Biochemist: The target is HypA, a bacterial hydrogenase maturation factor, and the chain shown may be only one domain of it.
Target sequence: MHELSLAMDLVEQLTEVAARENASAVTGIHVVIGAMSGVERIPFEFAFPEAARNTPMEGAVLNIEEVPVVIRCSDCCLETEIHNLLMVCPWCNSVSVEVIQGKEFIIKSMEIR
The starting binder is an antibody Fv, heavy chain H: and light chain L:, each numbered sequentially from its first residue.
Starting design: VH: DVQLQESGPSLVKPSQTLSLTCSVTGDSISSNFWSWIRKFPGNRLEYMGYVLKSGKTNYNPSLKSRISITRDTSKNQYYLDLNSVTTEDTATYYCANGPIAYWGQGTLVTVSA VL: DIVLTQSPATLSVTPGNSVSLSCRASQSNEYGAHWYQQKSHESPRLLIKYYSTRASGIPSRFRGRGRGTRFRLSINSVETEDFGMYFCQQNEGGIATFGGGTKLEIK

Computed backbone of the complex, before any changes:
Amino acid sequence: MHELSLAMDLVEQLTEVAARENASAVTGIHVVIGAMSGVERIPFEFAFPEAARNTPMEGAVLNIEEVPVVIRCSDCCLETEIHNLLMVCPWCNSVSVEVIQGKEFIIKSMEIR
Amino acid sequence: DVQLQESGPSLVKPSQTLSLTCSVTGDSISSNFWSWIRKFPGNRLEYMGYVLKSGKTNYNPSLKSRISITRDTSKNQYYLDLNSVTTEDTATYYCANGPIAYWGQGTLVTVSA
Amino acid sequence: DIVLTQSPATLSVTPGNSVSLSCRASQSNEYGAHWYQQKSHESPRLLIKYYSTRASGIPSRFRGRGRGTRFRLSINSVETEDFGMYFCQQNEGGIATFGGGTKLEIK
């Protein structure tokens, strides 16, 4: 399952961080998932407990923050959520936009013991 | 619900201008931007361009010397004019909303002597 | 200019089986990839936006994945209403680019 592989990769990263911090367990994890990340929240949530089994993350509370797609327009300098798929600035109609949020699949924080 | 309906001639002679109308219900055309897309025989889709809330347009470079997209907010309609058509412009023409989420039914236009 | 290459061009399947459709972009694009379905005698409809997010009302048997230049659409347990054309889409400079399509047909 694609989401299980993502969860296992995440757990591997967290295990390395926990080792560097000399933690015996990870009790909480805050993950940010962007609307443009390619990660589906619900399947990921279901996969995480299996990926965490027999690791320092077993039993950890998983908190998921979903973030929308946000662009910065190069012409008017507006930063705004965008909902059109053509990536046109809703304020000034420029096509010169940069995606500044929505690509995330990252660990924002973790709680250790 | 937003609904879009194409109308216009089904047969156009080479060298003439193809003119189509999109009638929109369930939304005001002045509050959004609107697209034209065509599908050639053989199932190839080509995005033609859009008209913005401001009236400003953006056209596919392959068409930019021949295409005009305009609107009439009092009729809640927008239009496609494609100049100097050839048999290669034979296609099913669709209007769509800016996000390309709601499409009209499509109208087949044949360019033939 | 982004070129989207879809494969296979035609996919024949018995209903109940699962399939995967591929789309490859000629270069990386930060704006995401989307999938459309067009059944015979119908308008295209949006299935998947931003690689994996199903559009409203789309059944869970449709799943998108991928990132960068390689994208896939999976249909788990194909139903008879699923036959038709499937297109991937990206955009640049406010212009949408579509792949050449994959025809899903009954075996």
């Amino acid at each position: 399952m694609h989401e299980l592989s993502l969860a296992m990769d995440l757990v591997e990263q967290l295990t390395e961080v926990a080792a560097r911090e000399n933690a015996s367990a990870v009790t909480g994890i805050h993950v940010v998932i962007g609307a443009m990340s390619g990660v589906e929240r619900i399947p990921f949530e279901f996969a995480f407990p299996e990926a965490a089994r027999n690791t320092p993350m077993e039993g950890a509370v998983l908190n998921i923050e979903e973030v929308p797609v946000v662009i910065r327009c190069s012409d008017c300098c507006l930063e705004t959520e965008i909902h059109n798929l053509l990536m046109v600035c809703p304020w000034c109609n420029s096509v010169s936009v940069e995606v500044i949020q929505g690509k995330e699949f990252i660990i924002k924080s973790m709680e250790i013991r | 619900d937003v609904q879009l309906q194409e109308s216009g001639p089904s047969l156009v002679k080479p060298s003439q201008t193809l003119s189509l109308t999109c009638s929109v219900t369930g939304d005001s055309i002045s509050s959004n931007f609107w697209s034209w897309i065509r599908k050639f025989p053989g199932n190839r889709l080509e995005y033609m361009g859009y008209v913005l809330k401001s009236g400003k347009t953006n056209y596919n470079p392959s068409l930019k010397s021949r295409i005009s997209i305009t609107r009439d907010t009092s009729k809640n309609q927008y239009y496609l004019d494609l100049n100097s058509v050839t048999t290669e412009d034979t296609a099913t023409y669709y209007c769509a909303n800016g996000p390309i989420a709601y499409w009209g039914q499509g109208t087949l236009v044949t360019v033939s002597a | 200019d982004i070129v989207l290459t879809q494969s296979p061009a035609t996919l024949s399947v018995t209903p109940g089986n699962s399939v995967s459709l591929s789309c490859r972009a000629s270069q990386s694009n930060e704006y995401g990839a989307h999938w459309y379905q067009q059944k015979s005698h119908e308008s295209p409809r949006l299935l998947i936006k931003y690689y994996s997010t199903r559009a409203s009302g789309i059944p869970s048997r449709f799943r998108g994945r991928g990132r960068g230049t390689r994208f896939r659409l999976s249909i788990n347990s194909v139903e008879t209403e699923d036959f038709g054309m499937y297109f991937c889409q990206q955009n640049e400079g406010g212009i949408a680019t579509f792949g050449g399509g994959t025809k899903l047909e009954i075996k």
Every structure and every verdict here is computed: each one sums up how a structure prediction model sees the interface, and none is a laboratory measurement.

Biochemist: The first mutation is H:F33L, in CDR-H1. H:Phe33 packs against the target's Asn84 and Leu86. Does the change favour or disfavour binding?

Structural biologist: It is predicted to favour binding, so this mutant becomes the running best. H:Leu33 still covers the target's Leu86 and now reaches its Val88 as well, while the Asn84 contact drops out. A plausible reason is that a flexible, greasy side chain suits two greasy neighbours better than a flat ring does.

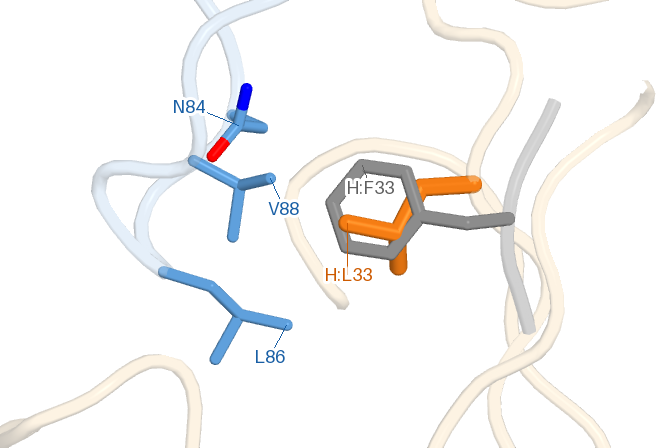
Close-up of H:F33L, with the old side chain gray, the new one orange and the target's Asn84, Leu86 and Val88 blue. Each close-up shows one of several predicted models, with close polar atoms joined by dashes; the discussion ignores those that don't recur across predictions.

Biochemist: Next is H:Y50A, in CDR-H2. H:Tyr50 lies against the target's Leu86 and Val88. If we swap in alanine, does the binder hold on any differently?

Structural biologist: Yes, it is predicted to lose hold, and by a large margin, so H:Tyr50 stays. The model finds no reliable placement for this mutant, which leaves no new contacts to read. Alanine lacks the large aromatic surface that covers those two residues, and that loss probably matters.

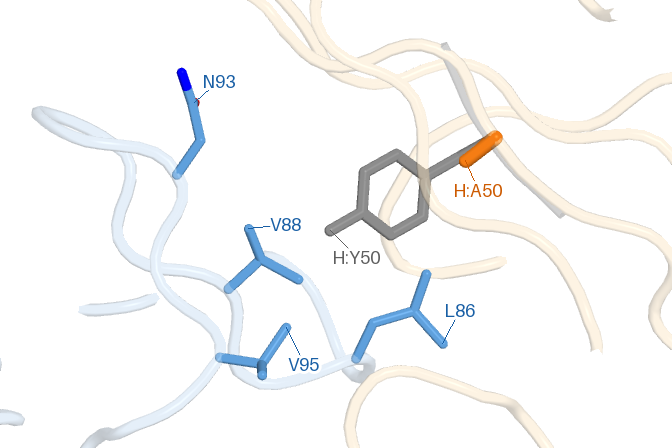
Close-up of H:Y50A, the variant laid onto the earlier design's pose, with the target's Leu86, Val88, Asn93 and Val95.

Biochemist: On the light chain, L:S52W changes CDR-L2. The L:Ser52 side chain hydrogen-bonds to the backbone of the target's Gly38 and packs against that glycine. What happens to binding?

Structural biologist: It likely goes down, and far down, so the running best is unchanged. The predicted complex is too uncertain to give tryptophan any contacts. The likely problem is size: a small polar residue is replaced by a very bulky one where the binder sits close to the target.

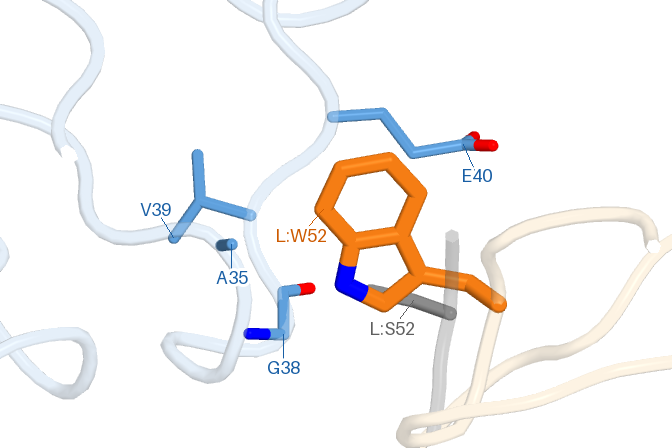
Close-up of L:S52W, with the target's Ala35, Gly38, Val39 and Glu40.

Biochemist: Back to CDR-H1, with H:L33A. In the running best, H:Leu33 covers the target's Leu86 and Val88. Does alanine favour or disfavour binding?

Structural biologist: It is predicted to disfavour binding strongly, and leucine is kept. Once more the model cannot settle on a pose. Alanine keeps the greasy character but gives up most of the bulk, so the inference is that this position needs reach as well as hydrophobicity.

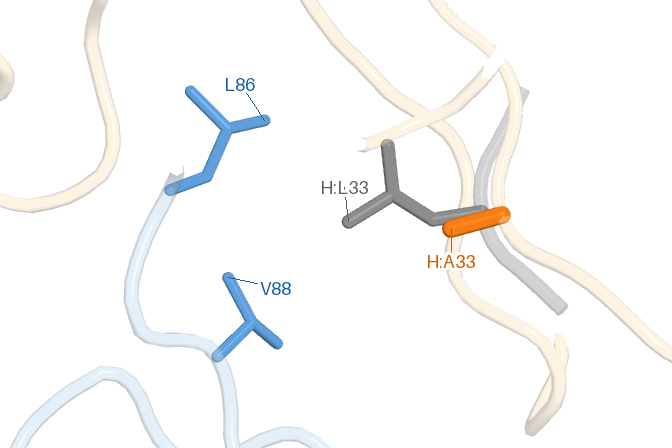
Close-up of H:L33A, the variant laid onto the earlier design's pose, with the target's Leu86 and Val88.

Biochemist: The next mutant pairs L:Y31F in CDR-L1 with L:Y50N in CDR-L2. L:Tyr31 packs on the target's Met87, Val97 and Val99, and its side chain hydrogen-bonds to the backbone of Val97. L:Tyr50 covers Met36, Val69, Leu85 and Met87. Does the pair change the binder's hold?

Structural biologist: Yes, the model expects a much weaker hold, so both tyrosines remain. No dependable interface comes out. Phenylalanine loses a hydroxyl that was hydrogen-bonding, and asparagine loses an aromatic ring. Either could hurt, and this pair cannot say which one does.

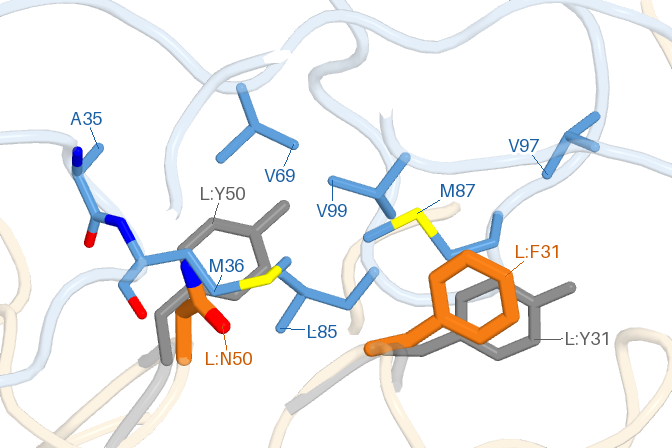
Close-up of L:Y31F and L:Y50N, the variant laid onto the earlier design's pose, with the target's Ala35, Met36, Val69, Leu85, Met87, Val97 and Val99.

Biochemist: Now H:L33R comes together with L:G94V, in CDR-L3. H:Leu33 is on the target's Leu86 and Val88, and L:Gly94 only grazes Leu86, Val88 and Val95. What happens to binding?

Structural biologist: It likely goes down sharply, and neither mutation is carried forward. The model offers no trustworthy pose. Arginine would bring a positive charge to a greasy patch, which is a reasonable suspect, but the valine was changed too and its share is unknown.

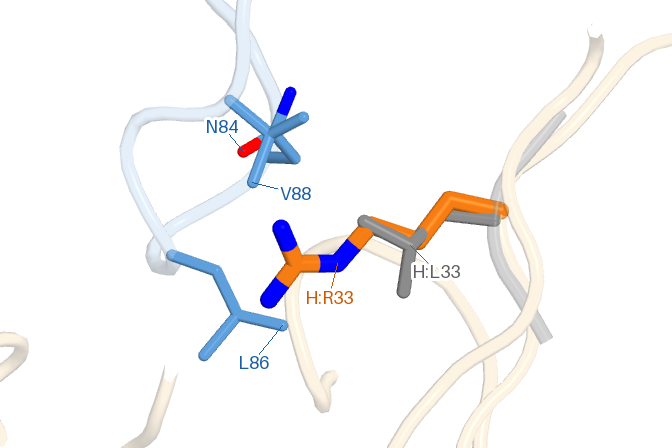
Close-up of H:L33R, the variant laid onto the earlier design's pose, with the target's Asn84, Leu86 and Val88.

Biochemist: The next pair is H:I100V in CDR-H3 and L:S52D in CDR-L2. H:Ile100 packs on the target's Leu86, while L:Ser52 packs on Gly38 and hydrogen-bonds to its backbone. Favoured or disfavoured?

Structural biologist: Strongly disfavoured, by prediction, so the running best stands. The binder shifts on the target. H:Val100 has no lasting contact, L:Asp52 still packs on Gly38 but without the hydrogen bond, and L:Tyr31 comes off Val97. The acid may sit poorly in a region that includes the target's Glu40, though the two mutations cannot be separated.

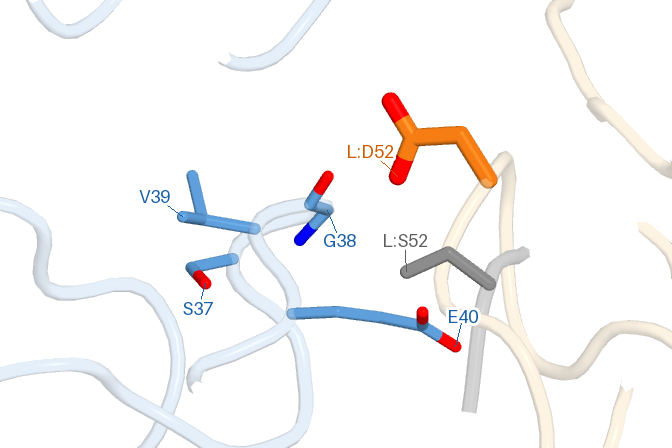
Close-up of L:S52D, with the target's Ser37, Gly38, Val39 and Glu40.

Biochemist: L:S52K is next, alongside L:A96F in CDR-L3. L:Ser52 has the same Gly38 contacts as before, and L:Ala96 just brushes the target's Leu86. Does the binder hold on any differently?

Structural biologist: Yes, it is predicted to lose hold badly, and both original residues stay. The pose is again too uncertain to interpret. Both replacements are much larger than what they replace, so crowding is the simplest guess, at one site or at both.

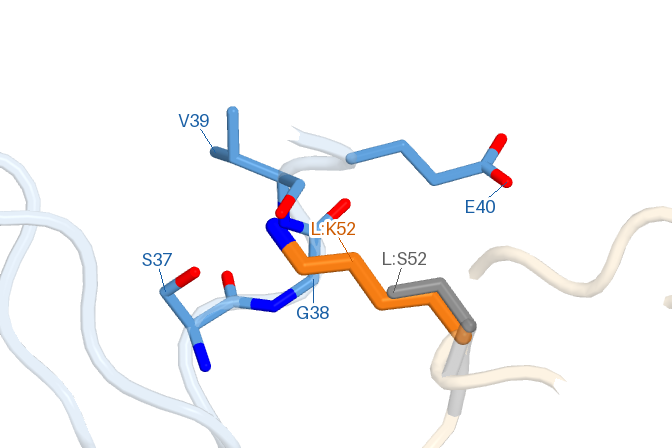
Close-up of L:S52K, the variant laid onto the earlier design's pose, with the target's Ser37, Gly38, Val39 and Glu40.

Biochemist: The two light-chain tyrosines change again, this time as L:Y31L with L:Y50T. Their contacts are as before: L:Tyr31 on the target's Met87, Val97 and Val99, and L:Tyr50 on Met36, Val69, Leu85 and Met87. What happens to binding?

Structural biologist: It likely drops a long way, so the tyrosines are retained. No convincing complex is predicted. Both aromatic rings are gone, and leucine cannot make the hydrogen bond that L:Tyr31 makes to the Val97 backbone. As with the earlier pair, the loss cannot be pinned on one position.

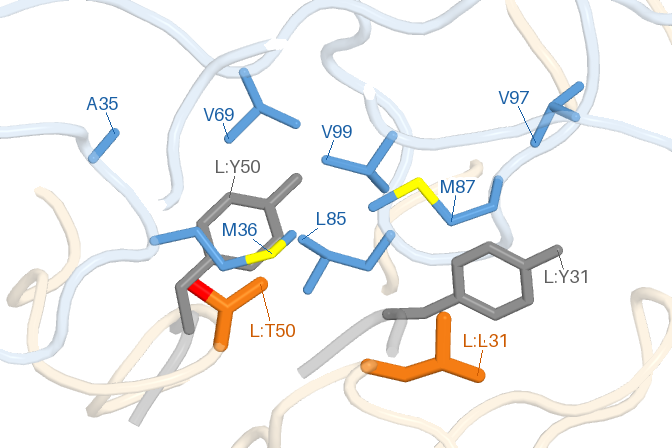
Close-up of L:Y50T and L:Y31L, the variant laid onto the earlier design's pose, with the target's Ala35, Met36, Val69, Leu85, Met87, Val97 and Val99.

Biochemist: L:S52D returns, now with H:S35P in CDR-H1. H:Ser35 only skims the target's Leu86, and L:Ser52 keeps its packing and hydrogen bond at Gly38. Does this pair favour or disfavour binding?

Structural biologist: It is predicted to disfavour binding, plainly though not drastically, and the running best holds. L:Asp52 packs on Gly38 and Glu40 and hydrogen-bonds to the backbone of Val39 and Glu40, but it also lies near Glu3, another negative charge. That repulsion may cost something. H:Pro35 has no steady contact. Elsewhere, H:Leu52 gains Pro90 and H:Lys53 gains Trp91, while H:Tyr50 loses Val88 and L:Tyr31 loses Val97.

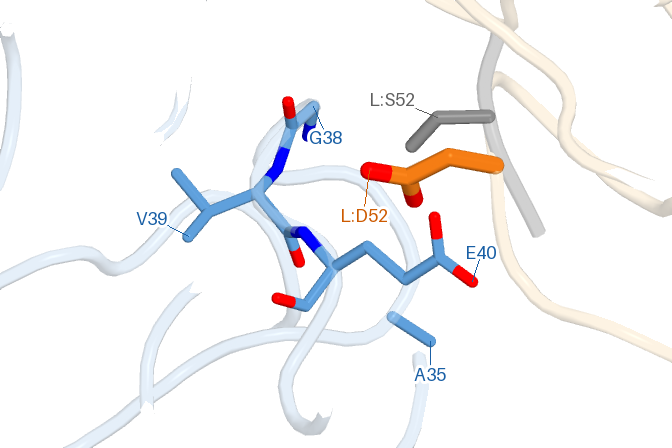
Close-up of L:S52D, with the target's Ala35, Gly38, Val39 and Glu40.

Biochemist: The next mutant joins H:K56G in CDR-H2 to L:N91S in CDR-L3. H:Lys56 packs on the target's Asn93. L:Asn91 packs on Leu86, and its side chain hydrogen-bonds to the Leu86 backbone. Any change in hold?

Structural biologist: Yes, the prediction is a better hold, and both mutations enter the running best. H:Gly56 hardly meets Asn93. L:Ser91 still packs on Leu86, and its hydrogen bond now goes to the backbone of Leu85. Serine is smaller yet still polar, which may suit the spot, but the contacts alone don't explain the gain or divide it between the two mutations.

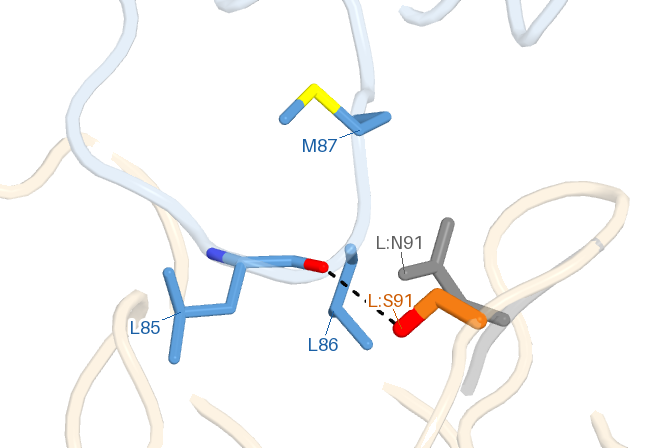
Close-up of L:N91S, with the target's Leu85, Leu86 and Met87.

Biochemist: Now H:K53Y in CDR-H2 with L:E30S in CDR-L1. H:Lys53 has no steady contact, and L:Glu30 forms a salt bridge with the target's Lys103. What happens to binding?

Structural biologist: It likely stays about where it is, so neither mutation is adopted. H:Tyr53 finds no steady partner. L:Ser30 cannot form a salt bridge and only grazes Met36 and Lys103. L:Ser91 adds a hydrogen bond to the Leu86 backbone, but L:Tyr31 loses its packing and hydrogen bond at Val97, and L:Tyr50 loses Met87. Gains and losses may roughly cancel.

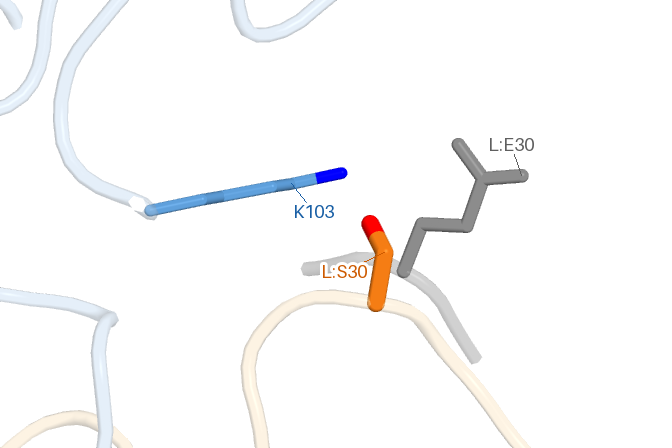
Close-up of L:E30S, with the target's Lys103.

Biochemist: H:K53Y comes back, paired with H:I100G in CDR-H3. H:Lys53 still touches nothing steadily, and H:Ile100 packs on the target's Leu86. Is the pair favourable?

Structural biologist: It is predicted to favour binding, and both mutations join the running best. H:Tyr53 still lacks a steady contact, and H:Gly100 scarcely meets Leu85. Around them, H:Pro99 now packs on Leu86, H:Leu52 on Pro90 and L:Tyr31 on Met36, while L:Tyr31 gives up both Val97 contacts and L:Tyr50 leaves Ala35. Glycine's small size may let its neighbours settle closer, but the pair does not show which mutation helps.

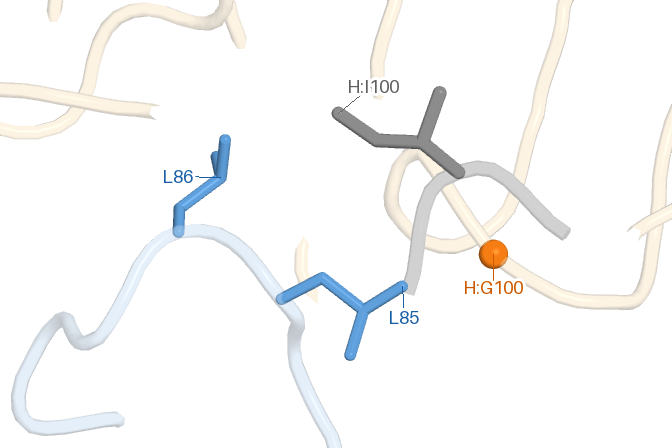
Close-up of H:I100G, with the target's Leu85 and Leu86.

Biochemist: H:P99R is a single mutation in CDR-H3. H:Pro99 now packs on the target's Leu86. Does arginine change the hold?

Structural biologist: Not noticeably, according to the prediction, so proline stays. H:Arg99 moves over to His83. H:Tyr53 gains packing on Pro90 and a hydrogen bond to its backbone, and H:Gly98 pairs backbone to backbone with Leu85, but H:Leu33 loses Val88. The new contacts probably offset the lost greasy ones.

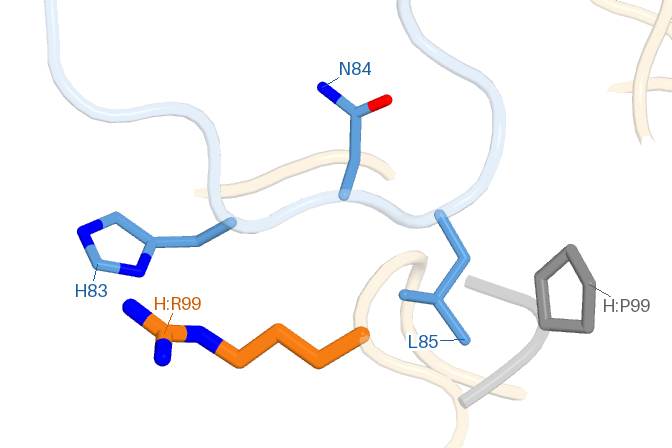
Close-up of H:P99R, the old binder laid onto the new pose, with the target's His83, Asn84 and Leu85.

Biochemist: L:A96V adds a little bulk in CDR-L3, where L:Ala96 lightly touches the target's Leu86. What happens to binding?

Structural biologist: It likely goes down, a plain loss, and alanine is kept. L:Val96 touches Leu86 just as lightly. H:Pro99 gains a backbone-to-backbone hydrogen bond with Leu85 and L:Tyr50 regains Ala35, yet H:Tyr47 comes off Leu86 and L:Ser91 loses its hydrogen bond to the Leu86 backbone. The extra size may be disturbing those neighbours.

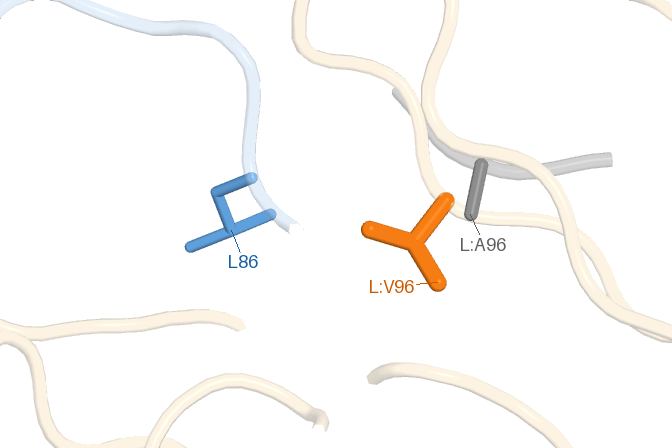
Close-up of L:A96V, with the target's Leu86.

Biochemist: Two tyrosines go in together: H:S54Y in CDR-H2 and L:S91Y in CDR-L3. H:Ser54 barely reaches the target's Trp91. L:Ser91 packs on Leu86 and hydrogen-bonds to the backbone of Leu85 and Leu86. Favoured or disfavoured?

Structural biologist: Disfavoured, by prediction, and clearly so; both serines stay. H:Tyr54 makes only faint contact with Pro90, Trp91, Cys92 and Asn93. L:Tyr91 packs on Leu85 and Leu86 but shows no hydrogen bond to either. H:Tyr53 gains Trp91 and L:Ser52 gains Glu40, which is evidently not enough. The lost polar contacts at L:91 may matter, though H:S54Y could share the blame.

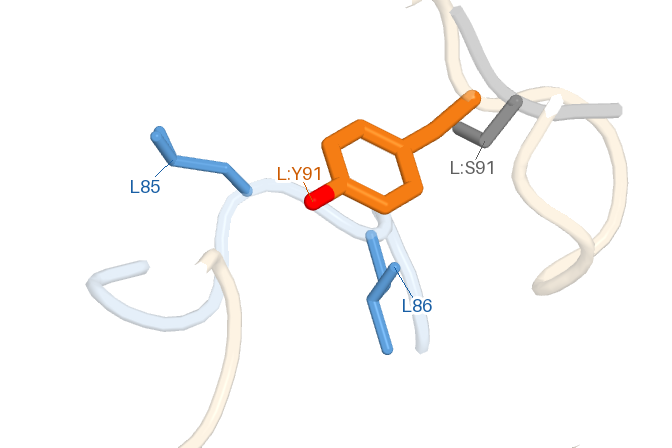
Close-up of L:S91Y, with the target's Leu85 and Leu86.

Biochemist: Another pair: H:G98D in CDR-H3 and L:S91D in CDR-L3. H:Gly98 has no steady contact, and L:Ser91 has the packing and hydrogen bonds just described. Does the binder hold on any differently?

Structural biologist: Yes, it is predicted to lose hold severely, and the running best is unchanged. The model cannot place this mutant with any certainty. Two negative charges arrive near the target's greasy leucines, a likely mismatch, but the pair does not say which acid does the harm.

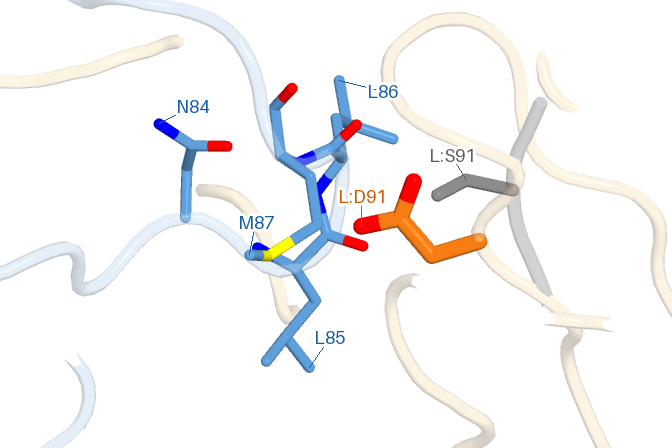
Close-up of L:S91D, the variant laid onto the earlier design's pose, with the target's Asn84, Leu85, Leu86 and Met87.

Biochemist: That was the last mutant. Which design comes out on top?

Structural biologist: The one carrying H:F33L, H:K53Y, H:K56G, H:I100G and L:N91S. It is predicted to bind far better than the start, with a confident modelled interface.
Final design: VH: DVQLQESGPSLVKPSQTLSLTCSVTGDSISSNLWSWIRKFPGNRLEYMGYVLYSGGTNYNPSLKSRISITRDTSKNQYYLDLNSVTTEDTATYYCANGPGAYWGQGTLVTVSA VL: DIVLTQSPATLSVTPGNSVSLSCRASQSNEYGAHWYQQKSHESPRLLIKYYSTRASGIPSRFRGRGRGTRFRLSINSVETEDFGMYFCQQSEGGIATFGGGTKLEIK

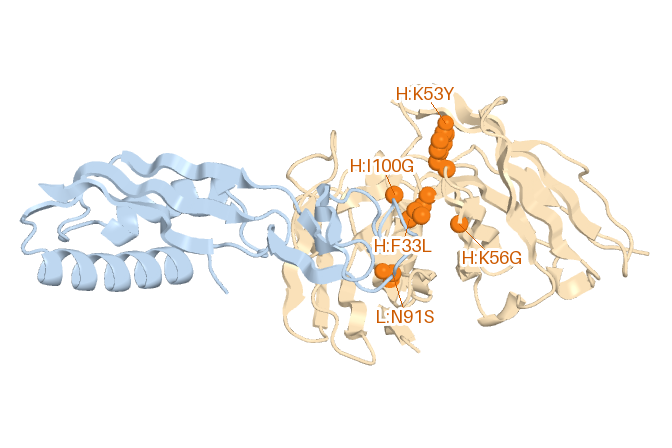
The whole final complex, target pale blue and binder pale orange, with the side chains that differ from the start as orange spheres.

Biochemist: So what does this target want from a binder?

Structural biologist: The predictions favour greasy and aromatic cover over the target's Leu85, Leu86 and Val88, with Met36 alongside. H:33 does best with leucine: phenylalanine ranks lower, alanine much lower, and arginine fails in a pair. H:50 needs its tyrosine rather than alanine. L:Tyr31 and L:Tyr50 look worth keeping, though they were only ever changed together.

Biochemist: And where should a designer hold back?

Structural biologist: At L:52, keep the small, uncharged serine against Gly38. Tryptophan alone is predicted to be very damaging, and the pairs containing lysine or aspartate all lose ground. At L:91, a small polar residue that can hydrogen-bond to the leucine backbone looks best; tyrosine and aspartate both appear in losing pairs. L:96 favours alanine, since even valine costs something. In CDR-H3, glycine at H:100 belongs to the best design, though its own effect is unproven, and H:99 accepts proline or arginine about equally.

Biochemist: What about charge?

Structural biologist: Use it at the edges. In the final model, L:Arg54 and L:Arg63 form salt bridges with the target's Glu40, and L:Arg63 also with Glu3; neither arginine was tested, but positive charge makes sense there. L:Glu30 pairs with Lys103, although losing it alongside H:K53Y made little predicted difference. Over the leucines, the predictions favour avoiding charge and keeping side chains that fit closely.